# Designing a minibinder against a DUF86 domain-containing protein

The target is a DUF86 domain-containing protein from Pseudomonadota.

Target sequence: MNRSDLERLRDAREYVKYAIQDAGGLSAKALAQARQPQHATLFDLVVIGETLNKVSAELKAAAPSLPWKAVTNLRNIIVHSYWLIDLEIVAAVIEKDLDPLLAELTKLIEFVERTGK

Starting binder: HLSREELLEILMDAAEDFVEYLQAQIDAREAAGEDEEQVKRERKLLEKIKKFVKDKDPEALKAAIKKFVEVSDPPYTTWYYLVFTTAFRKFEAQ

The two are predicted to dock like this:
Amino acid sequence: MNRSDLERLRDAREYVKYAIQDAGGLSAKALAQARQPQHATLFDLVVIGETLNKVSAELKAAAPSLPWKAVTNLRNIIVHSYWLIDLEIVAAVIEKDLDPLLAELTKLIEFVERTGK
Amino acid sequence: HLSREELLEILMDAAEDFVEYLQAQIDAREAAGEDEEQVKRERKLLEKIKKFVKDKDPEALKAAIKKFVEVSDPPYTTWYYLVFTTAFRKFEAQ
């Protein structure tokens, strides 16, 4: 068997925490101008998207408020089309969407731990 | 090496993912009885987005999505917007 859904969720949450840390408290505008933090956070977003993509369909259906399709699509964009990415919008994703994602992943992990899924 | 039609389909797929997400968010707030005026505004804008997806009109679609994100920011909206804008740039660059 491949890695469990719980292991995948825990890894994704860890990389959400890394992405927040790697942004270093910069505003979206400042982050868009800071090459090193931006490269670090782009890698973290790739790992988040890759890991969450492999979560089972059954568990994804149980948490429909999570952005399952968008995280996979962003991973694919970063890997295959990085020159088309709007870096100010990437910085805005980091500023606006990572804290909600962290909270929802934490809730989903607790759900899976409680139910044995 | 992707055709204009293939790139247009990718763009419309990204917009459909966005519509699906936004519809679920709007429906949840309406069912909870929250933000009635904002829900009406968002629903009207979402119907325009749906129309332009159906019509496969990339410029009208881009303008409608931009207007939606200027007046509404449900969780993860920026994530979906980034995916859409990148697909749009890929379509433009053909």

All structures and effects on binding here are computed from a model's assessment of the interface, not measured.

## Helix 4 and the target's hydrophobic face

Should W79M/Y80T/V83M go forward into affinity maturation?

Prediction: No; it seems to undermine binding badly. The binder's Trp79 reaches target Leu45, Leu74, Leu98 and Leu101 and hydrogen-bonds to the Ala70 backbone. Met79 gives these up, though it adds Pro67. Thr80 loses the tyrosine's packing on target Pro67 and Ala70, while Met83 keeps the valine's partners. This candidate alone cannot show which change is costly.

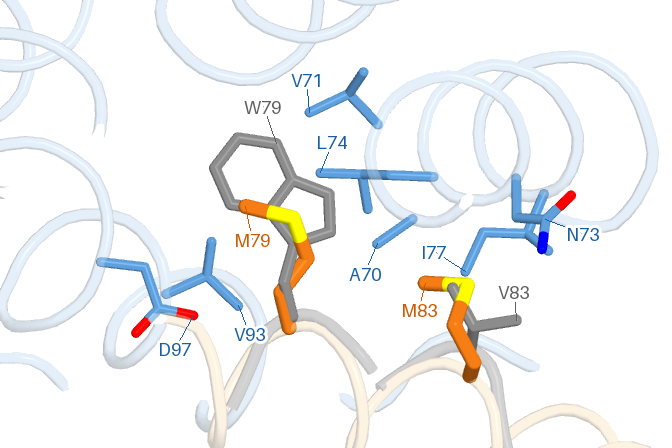
W79M and V83M near target Ala70, Leu74 and Val93, with old side chains gray, new ones orange and target residues blue. Dashes in these pictures mark polar contacts in a single prediction; the description keeps to bonds found in a majority of the models.

Is there any binding benefit from W79M alone?

Prediction: Yes, a predicted benefit, and this becomes the best design so far. Met79 touches less of the target than tryptophan does, but keeps Ala70, Val71, Val93 and the backbone hydrogen bond to Asp97, and adds Pro67. A flexible chain may fit this hydrophobic site more comfortably than a bulky ring. The previous loss therefore points to Y80T, V83M or both.

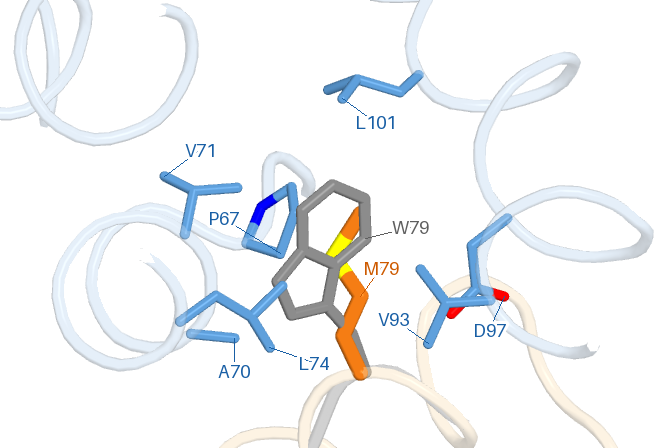
W79M among target Pro67, Ala70, Val71 and Val93.

Were the binder to carry Y21V/T78S/A93Q, how would it fare?

Prediction: Likely on par with the best design so far, which stays. Ser78 preserves the threonine's packing on target Ala92 and Val93 and its backbone hydrogen bond to Asp97. The other changes are peripheral: Val21 loses a faint touch on target Ser65, and Gln93 just grazes Leu84.

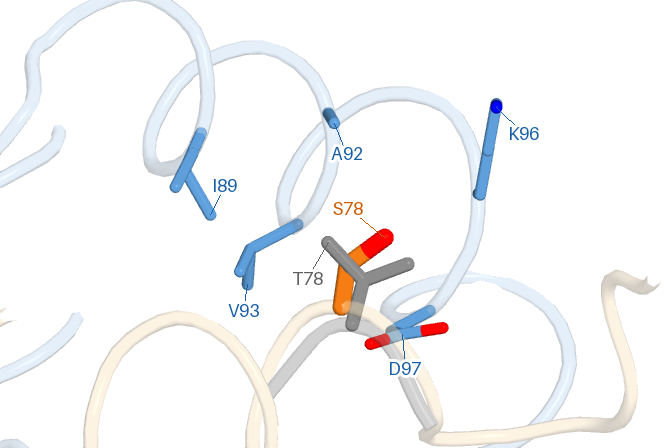
T78S beside target Ala92, Val93 and Asp97.

Does V83M merit a place in the next round?

Prediction: No; it seems to weaken binding. The binder's Val83 rests on target Asn73 and Leu74. Met83 trades Leu74 for Ile77, and binder Glu20 loses its salt bridge to target Lys69. The longer chain may nudge the helices out of their preferred alignment.

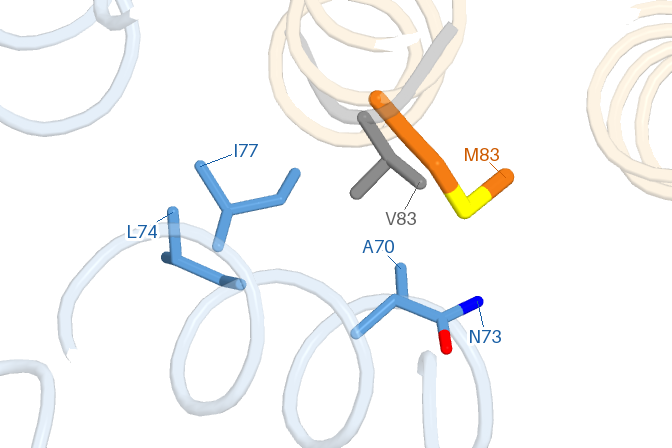
V83M beside target Asn73, Leu74 and Ile77.

## The edges of the interface

Does T78N/T86I/K90Y offer any binding benefit?

Prediction: None; it is a liability. Each new residue adds something: Asn78 a hydrogen bond to target Asp97, Ile86 packing on Ile85, and Tyr90 a hydrogen bond to Ser81. However, binder Tyr76 stops packing on Asp97, and binder Asp73 sits near that same acid. Repulsion may contribute, but the contacts give no clear explanation.

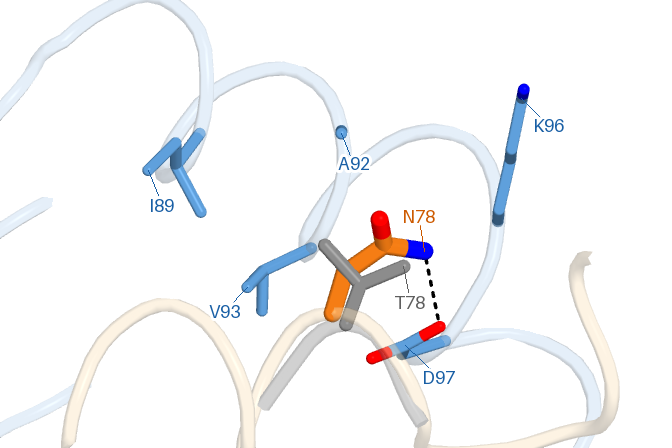
T78N beside target Ala92, Val93 and Asp97.

How would a binder with D17E/T77N/R89E compare with the best design so far?

Prediction: Likely worse. The binder's Arg89 forms a salt bridge with target Asp86 and a hydrogen bond to the Leu84 backbone. Glu89 loses both and brings negative charge toward an acidic loop, a plausible cost. Glu17 swaps a salt bridge with target Lys69 for packing there and a hydrogen bond to Asn73. Position 77 still only brushes Asp97.

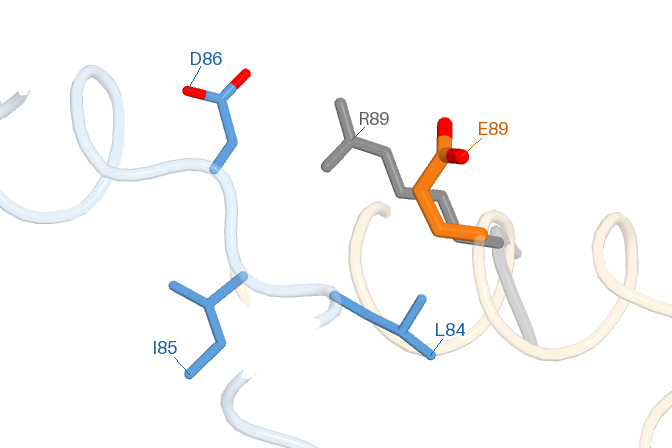
R89E near target Leu84, Ile85 and Asp86.

## Position 82 and the loop before helix 4

Should Y21H/L82E/K90M be carried forward?

Prediction: No; it seems to damage binding severely. The binder's Leu82 nestles among target Leu74, Ile89, Val90 and Val93. Glu82 finds a hydrogen bond to the Asp86 backbone but loses Leu74 and Val93, and a charge is probably costly in such greasy surroundings. His21 loses only the light touch on Ser65, and Met90 still meets Leu84.

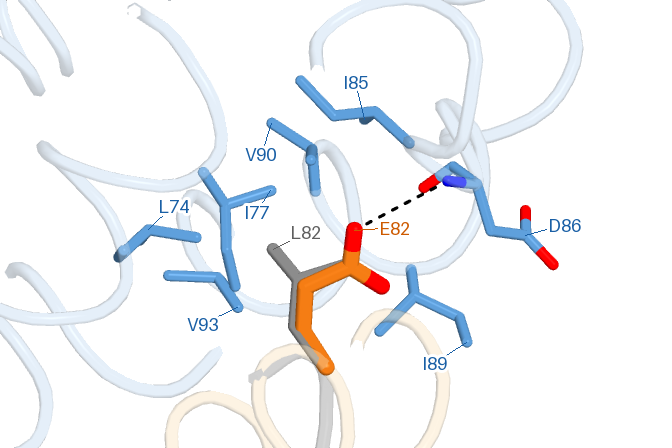
L82E among target Leu74, Asp86, Ile89 and Val90.

Is anything gained from Y76F/T77Y/L82I?

Prediction: No; it is a major liability. The binder's Tyr76 hydrogen-bonds to the backbone of target Pro100 and Leu101. Phe76 keeps the ring packing but, lacking a hydroxyl, loses those bonds; the backbone bond to Asp97 goes too. Ile82 loses target Val93, while Tyr77 gains a hydrogen bond to Lys96. Either loss could matter.

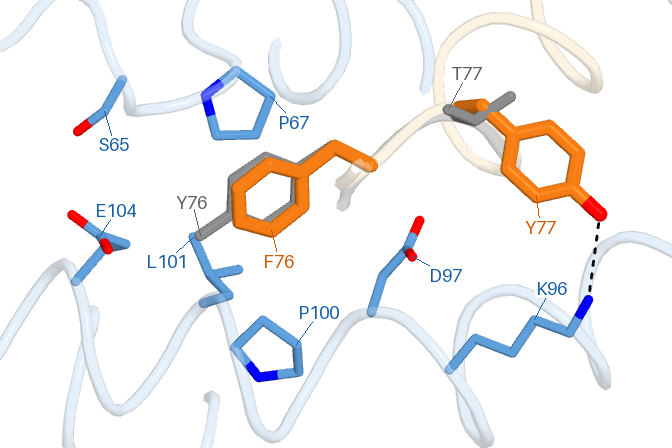
Y76F and T77Y near target Lys96, Asp97, Pro100 and Leu101.

With Y76D/Y80T/L82M, how would the binder fare?

Prediction: Likely far worse than the best design so far. The model cannot place this candidate reliably, so its contacts are unknown. The changes remove the rings that rest on target Pro67 and alter the side chain facing Leu74. Asp76 might also be repelled by target Asp97 and Glu104.

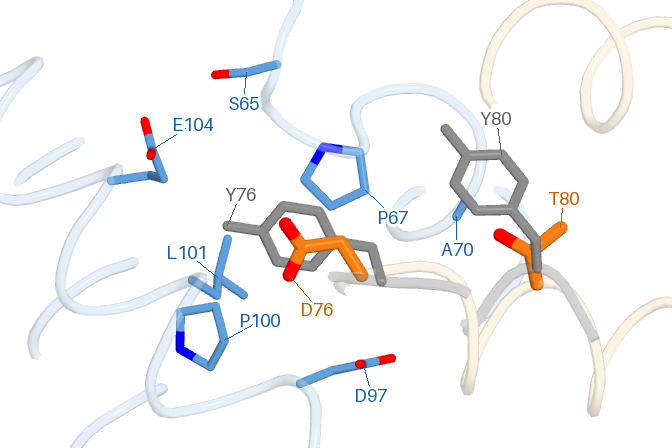
Y76D and Y80T laid onto the earlier design's pose, near target Pro67, Ala70 and Asp97.

Does Y76A/Y80G/K90L belong in affinity maturation?

Prediction: No; it seems to weaken binding sharply. Neither Ala76 nor Gly80 keeps a stable hold on the target, whereas the tyrosines together cover Pro67, Ala70, Pro100 and Leu101. Glycine may also loosen helix 4. Leu90 retains the contact with target Leu84, making the missing rings the likelier cause.

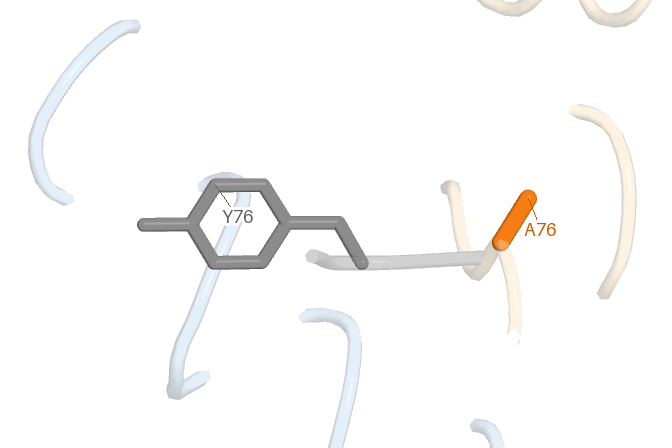
Y76A, with the old binder laid onto the new pose and no target residue near enough to draw.

Does binding benefit from D73E/M79F/T86L?

Prediction: No; the expected cost is large. Phe79 reaches target Leu74, Leu98 and Leu101, much as tryptophan does, and gives up Pro67 and Ala70. Glu73 loses the salt bridge to target Lys96, and Leu86 adds Ile85. The result fits the idea that position 79 prefers a flexible chain to a ring, although the other changes could be responsible.

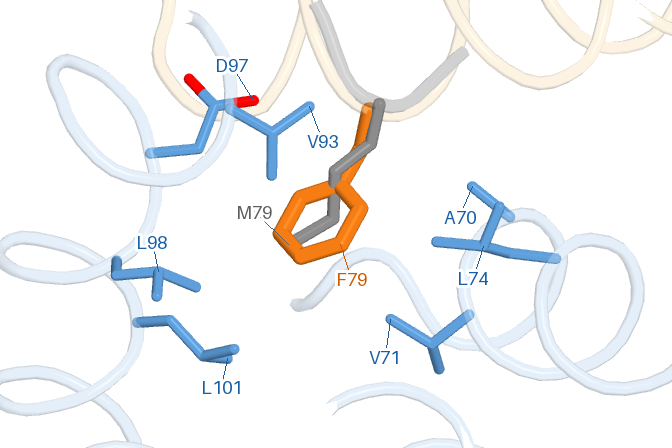
M79F among target Val71, Leu74, Leu98 and Leu101.

## Helix 1 and the length of helix 4

Were the binder to carry Q25L, how would it compare?

Prediction: Likely on par with the best design so far, which is retained. Neither glutamine nor leucine at this helix 1 position makes lasting contact with the target, so the added hydrophobicity has no partner across the interface.

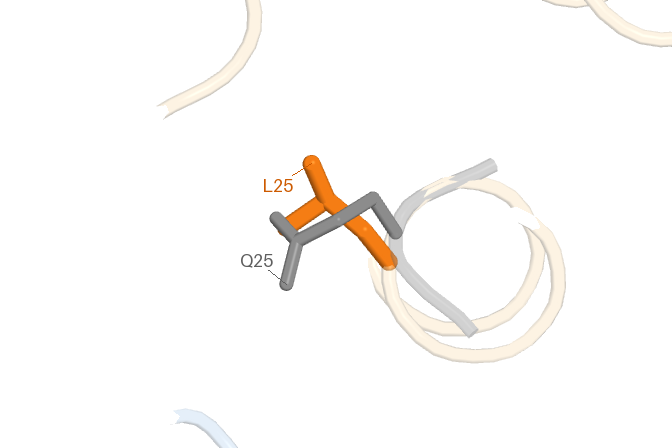
Q25L, with no target residue near enough to draw.

Should Y80F/Y81F/L82H advance?

Prediction: No; it seems to undermine binding heavily, and no trustworthy bound arrangement emerges. The phenylalanines preserve the rings that face target Pro67, Ala70 and Ile89. His82 puts a polar ring where leucine meets hydrophobic side chains, so it is the natural suspect, though not a proven one.

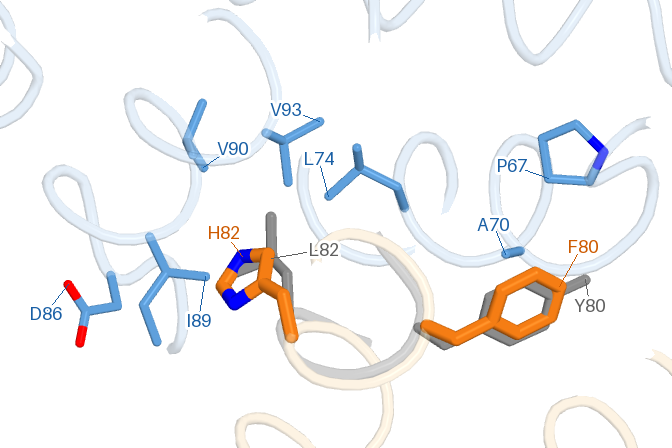
L82H and Y80F near target Pro67, Ala70, Leu74 and Val90.

Is there any benefit from D17E by itself?

Prediction: No benefit and no harm, so it is not adopted. Glu17 again exchanges the salt bridge with target Lys69 for packing on that lysine and a hydrogen bond to Asn73. The apparently even trade suggests that the loss with D17E/T77N/R89E comes from its other changes.

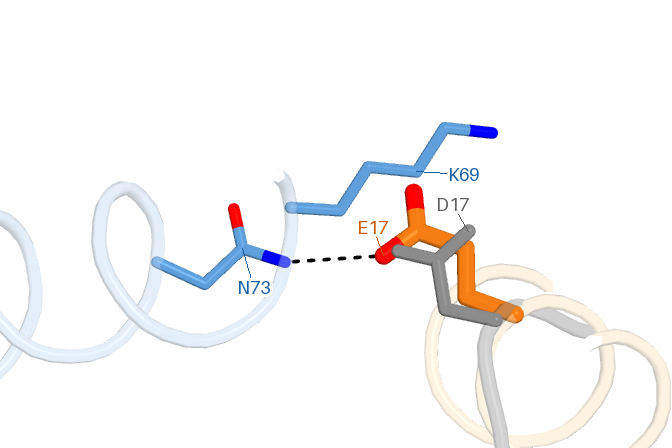
D17E beside target Lys69 and Asn73.

How would the binder fare with L82Y?

Prediction: Likely worse than the best design so far. Tyr82 keeps target Leu74, Ile89 and Val90 and hydrogen-bonds to the Asp86 backbone, but loses Val93. Binder Tyr81 and Thr85 also come away from target Ile89. The larger ring seems to disturb the packing of its neighbors.

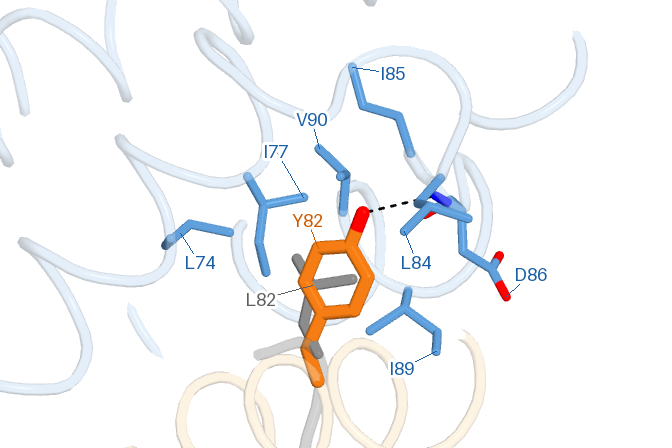
L82Y among target Leu74, Asp86, Ile89 and Val90.

Is T86M/R89W/K90Y worth carrying forward?

Prediction: No; it seems to reduce binding. Trp89 and Tyr90 both lie against target Leu84, but the arginine's hydrogen bond to that residue's backbone and its salt bridge to Asp86 disappear. Met86 keeps target Ile77 and shifts from Leu84 to Ile85. Extra bulk apparently fails to repay the lost polar contacts.

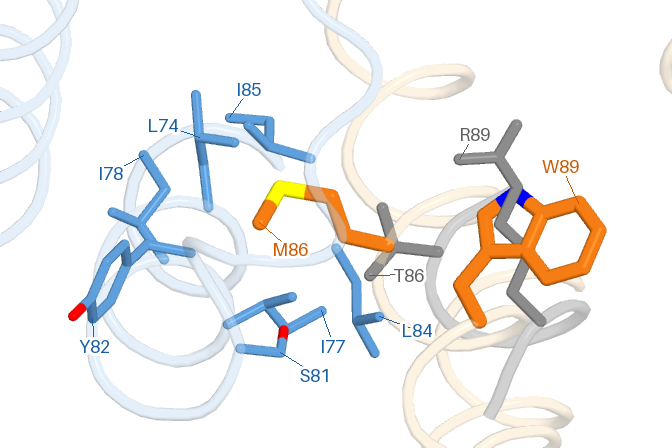
T86M and R89W near target Ile77, Leu84 and Ile85.

Does Y21E/M79Q/L82F bring any binding benefit?

Prediction: None; it is a serious liability, and the model finds no convincing way to dock it. Gln79 would put a polar amide against target Val71 and Val93, and Phe82 could crowd the leucine's site. Glu21 replaces a residue that scarcely meets the target. These explanations remain tentative.

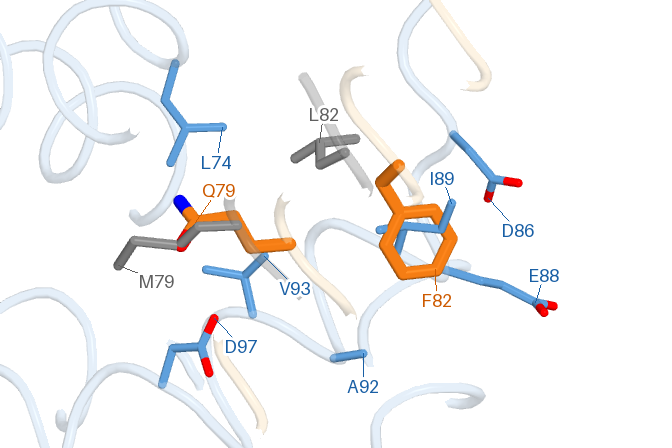
M79Q and L82F laid onto the earlier design's pose, near target Leu74, Ile89 and Val93.

Were the binder to carry E20D/T78Y/R89N, how would it fare?

Prediction: Likely better, making it the best design so far. Tyr78 keeps the threonine's contacts and extends its packing over target Lys96 and Asp97, while binder Pro75 settles against Pro100. Asn89 gives up the salt bridge to target Asp86 but preserves the hydrogen bond to the Leu84 backbone. The shorter Asp20 no longer reaches Lys69. Broader packing may outweigh the lost salt bridges, but no single change can take the credit.

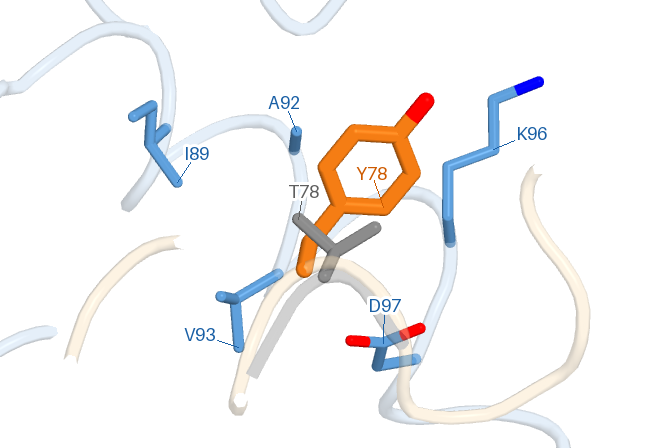
T78Y beside target Ala92, Val93, Lys96 and Asp97.

## What the target wants from a binder

The best design overall carries E20D/T78Y/W79M/R89N. It is predicted to bind far better than the starting binder, with a confidently modelled interface.

Final sequence: HLSREELLEILMDAAEDFVDYLQAQIDAREAAGEDEEQVKRERKLLEKIKKFVKDKDPEALKAAIKKFVEVSDPPYTYMYYLVFTTAFNKFEAQ

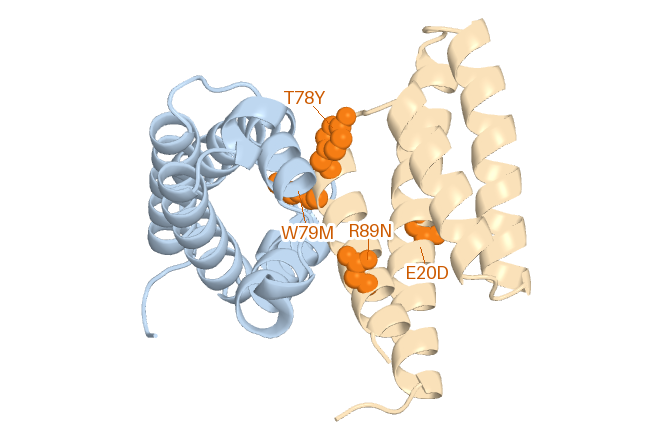
The final complex, with the target pale blue, the binder pale orange and side chains that differ from the start as orange spheres.

The predictions favor an interface carried by binder helix 4 and the loop before it, with moderately sized hydrophobic residues at the center. Single changes support methionine over tryptophan at 79, against target Val71 and Val93; leucine over tyrosine at 82, against Leu74, Ile89 and Val90; and valine over methionine at 83, beside Asn73. Every candidate that replaces Leu82 fares worse.

Combined changes give less certain support for tyrosines around that center. Tyr76 supplies a ring and a hydroxyl at target Pro100 and Leu101, Tyr78 covers Ala92, Val93 and Lys96, and Tyr80 rests on Ala70. Farther along, the predictions favor keeping Thr86 by target Ile77, Lys90 by Leu84, and a residue at 89, such as asparagine or arginine, that can hydrogen-bond to the Leu84 backbone. On helix 1, either acid at 17 serves near target Lys69.

The predictions argue against bulky or polar residues at binder positions 79 and 82, removing the rings at 76 and 80, and placing an acid near target Asp86. Extra contacts often come without a predicted gain, so a comfortable fit appears to matter more than how much a side chain touches.